User: The target is a YceI-like lipid/polyisoprenoid-binding protein from Streptomyces. How does the starting nanobody sit on it?

Target: MTVDGTWAITYQGPTGDKQADLVLSTDGTTMTGTFDGTPIDDGEIHGTEFSYTAKLTSPAKIKVKTTGTVDGDTMSGKVKAAFMTFKFSGKRKAE

Nanobody: QVQLQESGGGLVQAGGSLRLSCAASGHTFRPQLVGWFRQAPGKEREFVGAILVFFGLTSYADSVKDRFTISRDNAKNTVYLEMNNLKPEDTAVYYCAADGEISYDAPDDNSYDYWGQGTQVTVSS

Predicted starting complex, target first:
């Protein structure tokens, strides 16, 4: 089963858990898509493991790095942002 | 006009404490990332620590970890560097900087938009 599609992501935020959509497309080991509508950069997938970066501009200019693992219709991993590491989990959305 | 103003530098004996201030001025200027840097004579400027002001989250260089504390007073639009158990090797000009791009691995991105003029800290033995 490919990682392509839309994923409902739950992740830690400073004020509690937050939710977002992660939309992914793959071409070989290259992964592209959007996180909560923001284009991701440097997307890679190798087997069940993937990574990407993204740039946030509010409240500050922060470059984030996400790494994760797909297991069927679920995924999990970590986001490095601004001195911190946050966990996330995700479930494949229908359609 | 947007400005950062450091204060609180001076001469202190080894083992002593000093608190530096970084006051941001400008009618609407509210920096979101404030970093502290220092430069000793003949050395490159080095990262000391930083704060994400809105969240109060801090990070420190290993050389000052457990001795230095960064805090903020949002009402005064001011960030502090509290330095304890000072050592002669802490002698340097200390700079504050605001609103740069922060990397996911390190808080030392040199693209800060605003810099203070620096304040001298001298630690005598």
């Amino acid at each position: 089963m490919t990682v392509d599609g839309t994923w409902a992501i739950t992740y830690q935020g400073p004020t509690g858990d937050k939710q977002a959509d992660l939309v992914l497309s793959t071409d070989g080991t290259t992964m592209t898509g959007t996180f909560d509508g923001t284009p991701i950069d440097d997307g890679e997938i190798h087997g069940t493991e993937f990574s990407y970066t993204a740039k946030l501009t509010s409240p500050a200019k922060i470059k984030v790095k996400t790494t994760g693992t797909v297991d069927g219709d679920t995924m999990s991993g970590k986001v490095k942002a601004a001195f911190m590491t946050f966990k996330f989990s995700g479930k494949r959305k229908a359609e | 006009q947007v400005q950062l103003q450091e204060s609180g530098g001076g001469l202190v004996q080894a083992g002593g404490s000093l608190r530096l201030s970084c006051a941001a001025s400008g009618h609407t200027f509210r920096p979101q990332l404030v970093g502290w840097f220092r430069q000793a004579p003949g050395k490159e400027r080095e990262f000391v620590g930083a704060i994400l002001v809105f969240f109060g989250l801090t990070s420190y260089a290993d050389s000052v970890k457990d001795r230095f504390t960064i805090s903020r007073d949002n009402a005064k639009n001011t960030v502090y560097l509290e330095m304890n158990n000072l050592k002669p090797e802490d002698t340097a000009v200390y700079y504050c900087a605001a609103d740069g791009e922060i990397s996911y691995d390190a808080p030392d991105d040199n693209s800060y938009d605003y810099w203070g003029q620096g304040t001298q800290v001298t630690v005598s033995s």

Reply: It has no reliable placement. Nothing here is measured in a lab: structures are predicted, and each effect is judged from the modelled interface. Numbering runs sequentially along each chain, and residues are the nanobody's unless marked as the target's.

User: What do L57->Y in CDR2 and S103->T in CDR3 do?

Reply: Neither old residue has contacts to trust. This candidate is predicted to bind better and becomes the working design. Y57 rests on target M84, and T103 forms a backbone hydrogen bond with target A82. Either could help seat the nanobody.

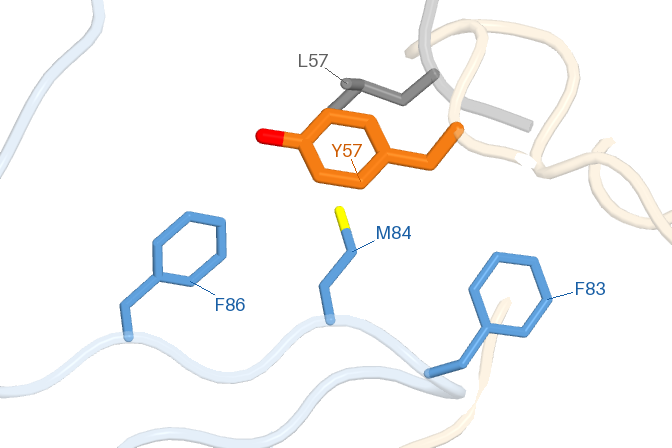
L57->Y near target F83, M84 and F86, with the old side chain gray, the new one orange and target residues blue. Each close-up shows one of several predicted models, with close polar atoms joined by dashes; the discussion ignores those that don't recur across predictions.

User: And T58->S with Y104->I?

Reply: T58 grazes target F83, while Y104 lies against target T53, K63, V64 and K65 and bonds backbone to backbone with target K63 and A82. Predicted binding is much weaker, so the working design stays. No dependable pose remains to show which edit is responsible.

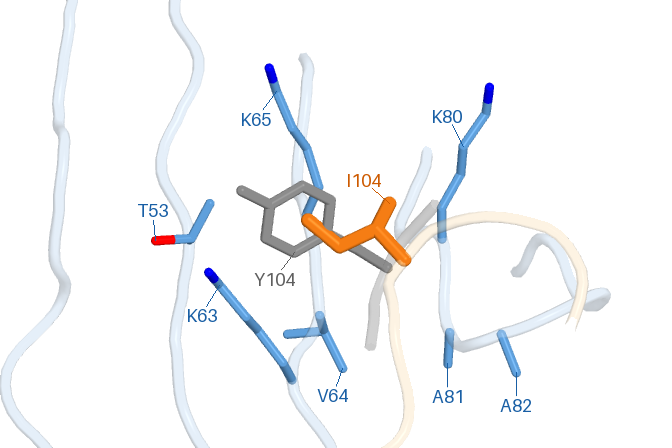
Y104->I near target T53, K63, V64 and K65.

User: What about Q32->E in CDR1 with F54->R in CDR2?

Reply: Q32 brushes target A60 and K61, and F54 covers target P59 and A60. The pair is predicted to destabilize the complex. Placement becomes uncertain, though charged arginine plausibly suits that nonpolar patch poorly.

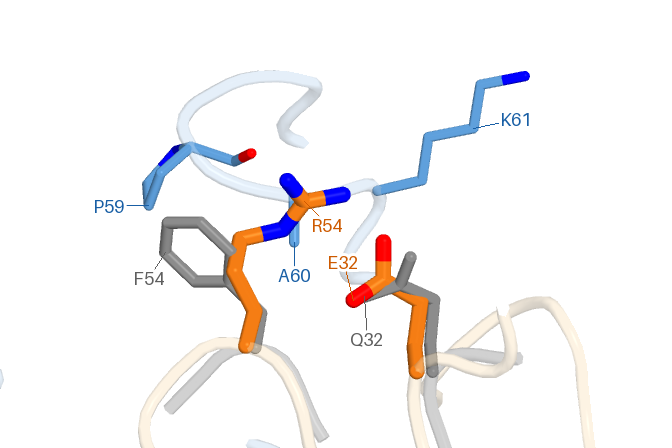
F54->R and Q32->E near target P59, A60 and K61.

User: Suppose F55->Y accompanies T58->S and Y104->I?

Reply: F55 sits against target I62 and M84, T58 skims target F83, and Y104 lies along the target's K63 strand. The predicted loss is large, with no settled pose. The other two edits already fare badly together, so this says little about Y55.

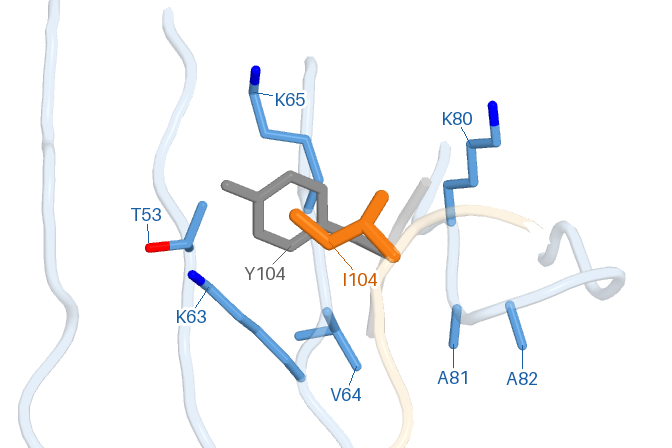
Y104->I beside target K63, V64, K65 and A82.

User: How about F55->I, T58->I and I102->D?

Reply: Besides those CDR2 contacts, this involves I102, which touches target I62 and A81 and pairs its backbone with target K61 and K63. Predicted binding is sharply reduced. The pose is unresolved, but burying aspartate's charge among nonpolar residues could be costly.

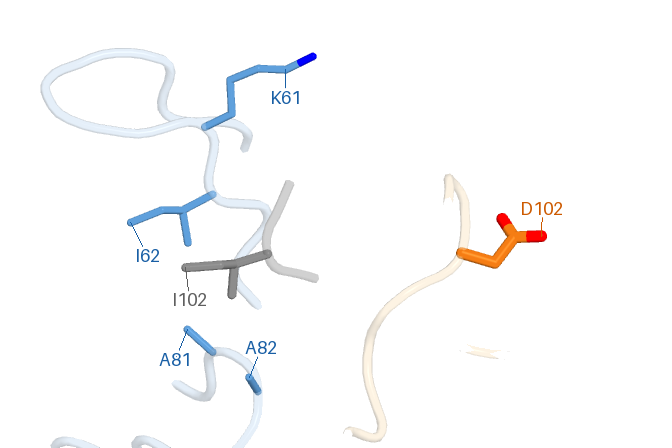
I102->D laid onto the earlier pose, near target K61, I62 and A81.

User: What happens with A50->Y, Y104->W and A106->V?

Reply: A50 meets target F83, Y104 lines the target's K63 strand, and A106 just reaches target A82. The candidate is predicted to bind worse and cannot be placed reliably. All three side chains grow, so crowding is possible.

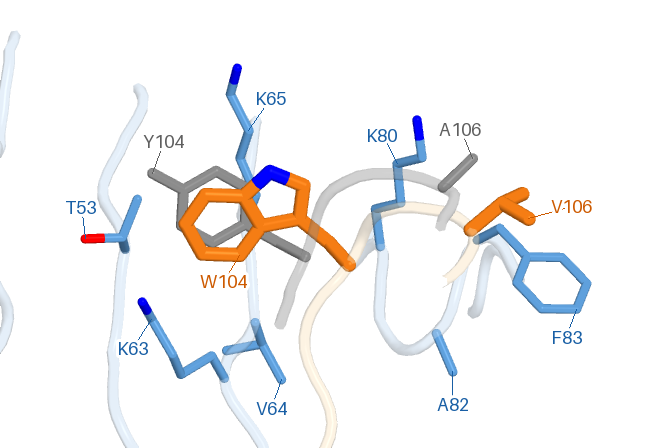
Y104->W and A106->V near target K63, A82 and F83.

User: And L52->F, F55->N and Y104->S?

Reply: L52 nestles against target A82, F83 and M84, F55 against target I62 and M84, and Y104 along the same target strand. These edits are predicted to destabilize the complex greatly, leaving no clear pose. Trading two rings for small polar groups probably removes useful packing.

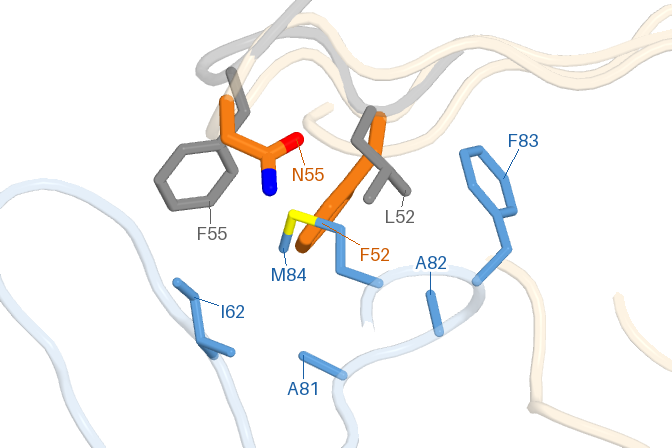
L52->F and F55->N laid onto the earlier pose, near target I62, F83 and M84.

User: What of Q32->E, G100->L and Y104->I?

Reply: Q32 and G100 both graze target K61, and Y104 spans target T53 and K63 to K65. Predicted binding is stronger, and this becomes the working design. E32 rests on target A60 and hydrogen-bonds to the backbone of target K61, which L100 only brushes. I104 lies along target K63 to K65, keeping the backbone bond to target A82. Both E32 and I104 also appear in losing candidates, so their companions seem to matter.

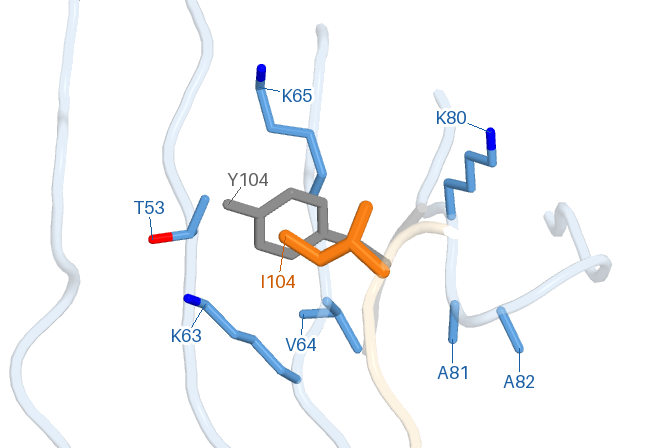
Y104->I with target T53, K63 to K65 and K80 to A82.

User: How do E32->Q, F54->S and I104->E fare?

Reply: E32 bonds to target K61, F54 covers target P59 and A60, and I104 follows the target strand. Predicted binding is far weaker. The pose shifts: Q32 lacks the hydrogen bond, S54 keeps only target P59, and E104 hardly reaches target K63 and A82. Despite its lysines, that strand may favor nonpolar packing over an opposite charge.

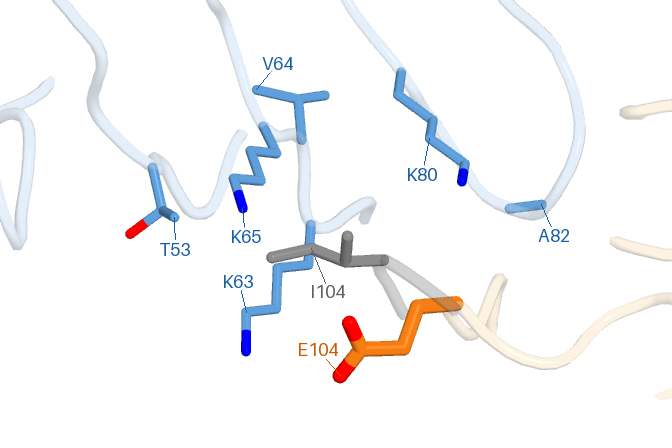
I104->E near target K63, V64, K65 and K80.

User: And F55->L with A106->T?

Reply: F55 now contacts target P59, A60 and I62, and A106 meets target A82. The result is a predicted loss. L55 only skims target P14, I62 and M84, while T106 touches target F83. Leucine may fill the space less well than a ring.

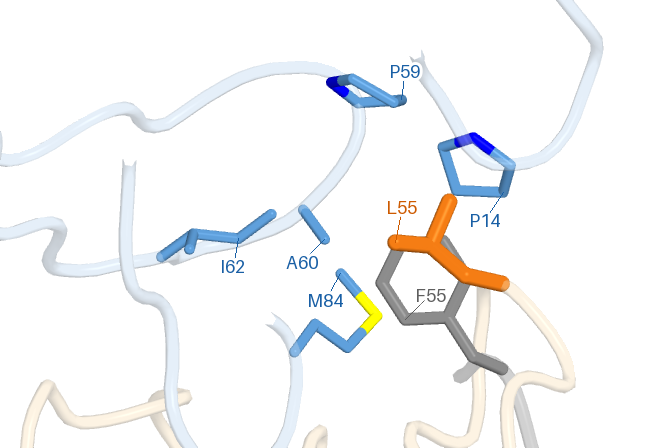
F55->L near target P14, P59, A60 and I62.

User: What about L52->I and I104->L?

Reply: L52 lies on target A82 to M84, and I104 on target K63 to K65. Predicted binding is reduced. Both replacements keep those partners, so their own contacts do not explain it, although E32 and F55 lose their packing against target A60.

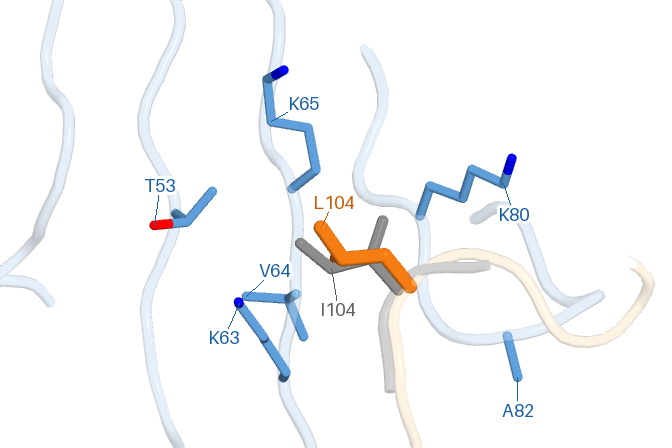
I104->L beside target K63, V64 and K65.

User: What does Y57->I do alone?

Reply: Y57 leans on target F83 and M84. The edit is predicted to stabilize the complex and joins the working design. I57 keeps both partners, and F55 gains target T15. Tyrosine's ring and hydroxyl appear unnecessary here.

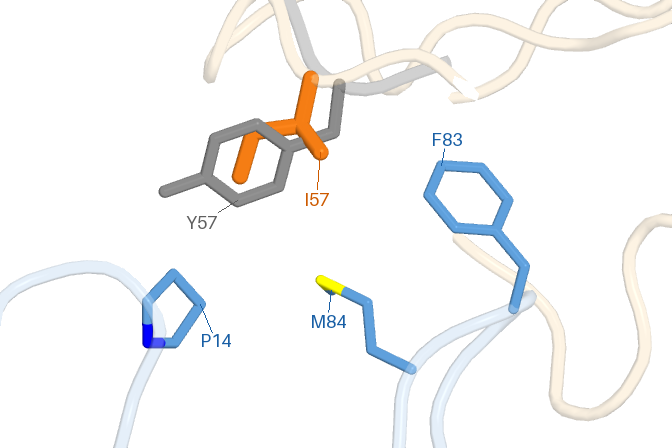
Y57->I near target P14, F83 and M84.

User: And F54->D with F55->Y?

Reply: Both rings touch target P59 and A60, and F55 also reaches target P14, T15 and I62. This candidate is predicted to bind worse. D54 makes no lasting contact, and Y55 retains only target P59 and A60. Added polarity probably suits this largely nonpolar surface poorly.

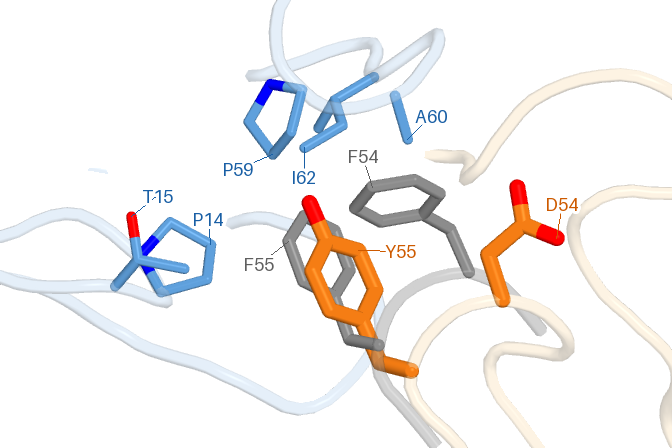
F54->D and F55->Y near target P14, P59, A60 and I62.

User: How about E101->D, I102->N and I104->D?

Reply: E101 touches target K61, I102 pairs with the backbone of target K61 and K63, and I104 contacts target K63 to K65 and K80. A large predicted loss follows. In a shifted pose, D101 disengages, N102 loses the bond to target K63, and D104 leaves the strand. The isoleucines may be what holds CDR3 in place for backbone pairing.

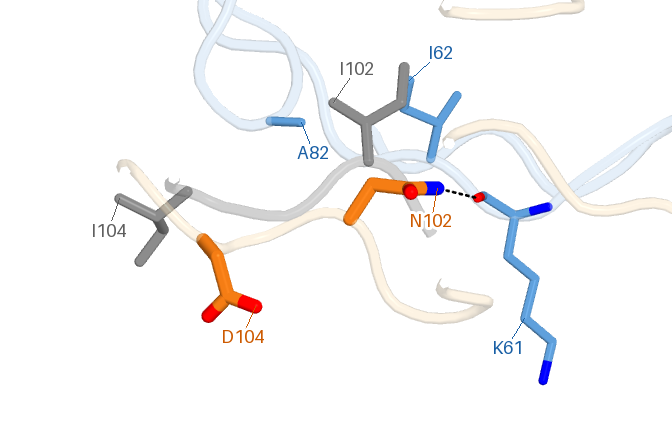
I102->N and I104->D near target K61, I62 and A82, with the old binder laid onto the new pose.

User: What comes of F29->S, I57->S and T103->P?

Reply: F29 has no consistent partner, I57 touches target F83 and M84, and T103 bonds to the backbone of target A82. Predicted binding is improved, and all three enter the working design. S29 hydrogen-bonds to target K61, and neighboring R30 to the backbone of target P59. S57 and P103 preserve the earlier contacts. The new CDR1 bonds or a proline-stiffened CDR3 could explain the gain, but no edit is isolated.

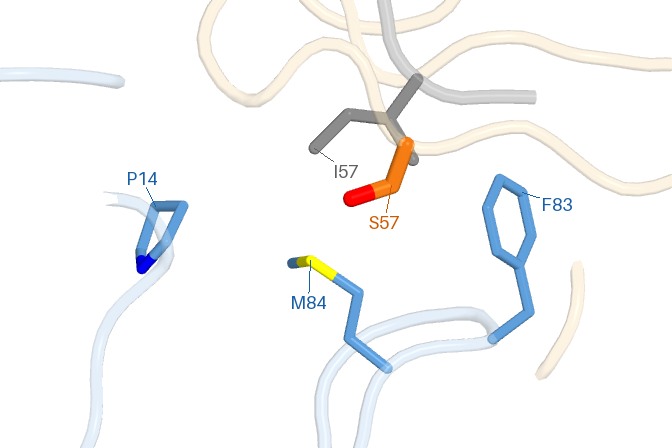
I57->S near target P14, F83 and M84.

User: And R30->M, I104->H and D105->Y?

Reply: R30 bonds to target P59, I104 covers target T53 and K63 to K65, and D105 forms a salt bridge with target K80. Predicted binding is greatly reduced. H104 adds a backbone bond to target K63, but M30 and E32 lose their contacts, and Y105 merely brushes target A82. The lost polar links probably outweigh the additions.

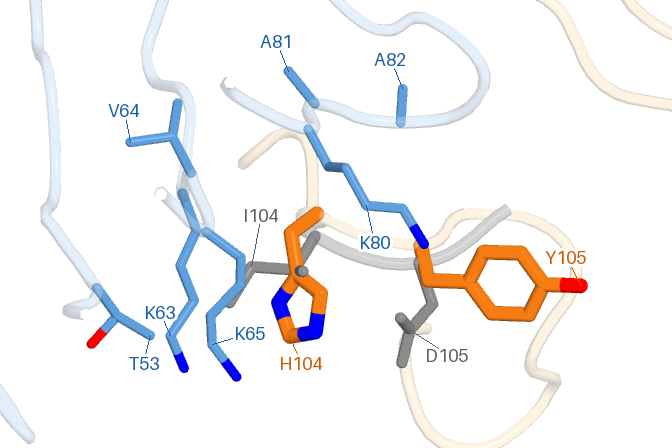
I104->H and D105->Y near target K63, K80 and A82.

User: What about S29->Q, R30->S and L52->F?

Reply: S29 and R30 bond to target K61 and P59 respectively, and L52 sits on target A82 to M84. The candidate is predicted to bind much worse, with no trustworthy pose. Broken CDR1 bonds or crowding by F52 could be responsible.

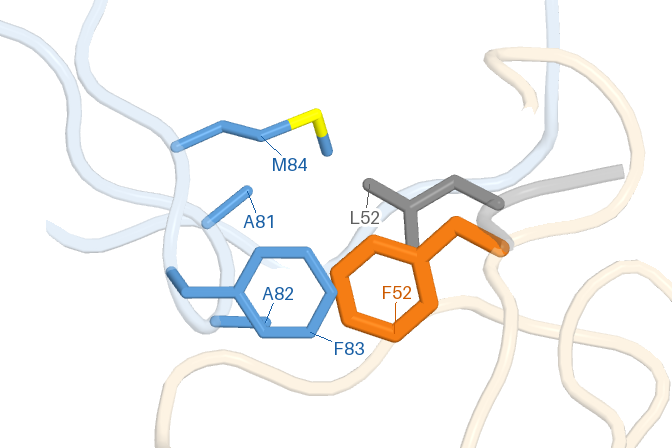
L52->F beside target A81, A82, F83 and M84.

User: Which design is best overall, and what does this target want?

Reply: The best carries F29->S, Q32->E, L57->S, G100->L, S103->P and Y104->I. It is predicted to bind far better than the start, with moderate confidence in its interface.

Final design: QVQLQESGGGLVQAGGSLRLSCAASGHTSRPELVGWFRQAPGKEREFVGAILVFFGSTSYADSVKDRFTISRDNAKNTVYLEMNNLKPEDTAVYYCAADLEIPIDAPDDNSYDYWGQGTQVTVSS

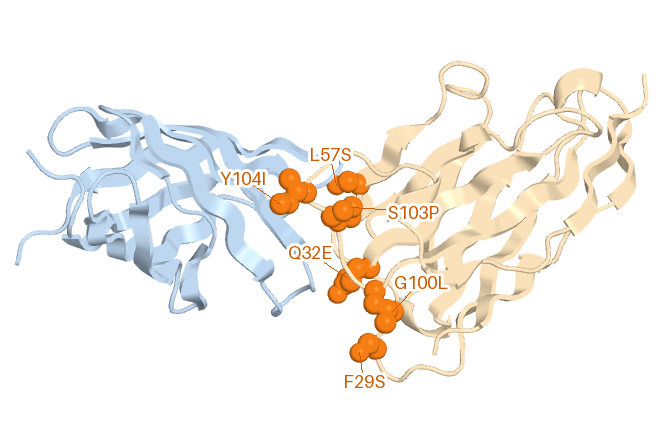
The final complex, with the target pale blue, the binder pale orange and side chains that differ from the start as orange spheres.

The predictions favor a CDR3 whose backbone at 102 to 104 bonds to target K61, K63 and A82, with isoleucine packing at 102 and 104. Acidic E101 and D105 flank that stretch, forming salt bridges with target K55 and K80.

In CDR2, they favor leucine at 52 against target A82 to M84, phenylalanine at 54 on target P59 and A60, and phenylalanine at 55 on target P14, I62 and M84. Position 57 is more tolerant, accepting even serine. In CDR1, polar S29, R30 and E32 supply hydrogen bonds to the target's P59 to K61 loop.

The predictions disfavor polar replacements at 54, 55, 102 and 104, a ring at 52, and giving up R30 and D105. Every candidate altering T58 also loses. These warnings come from combined edits, so each is less certain for any single position.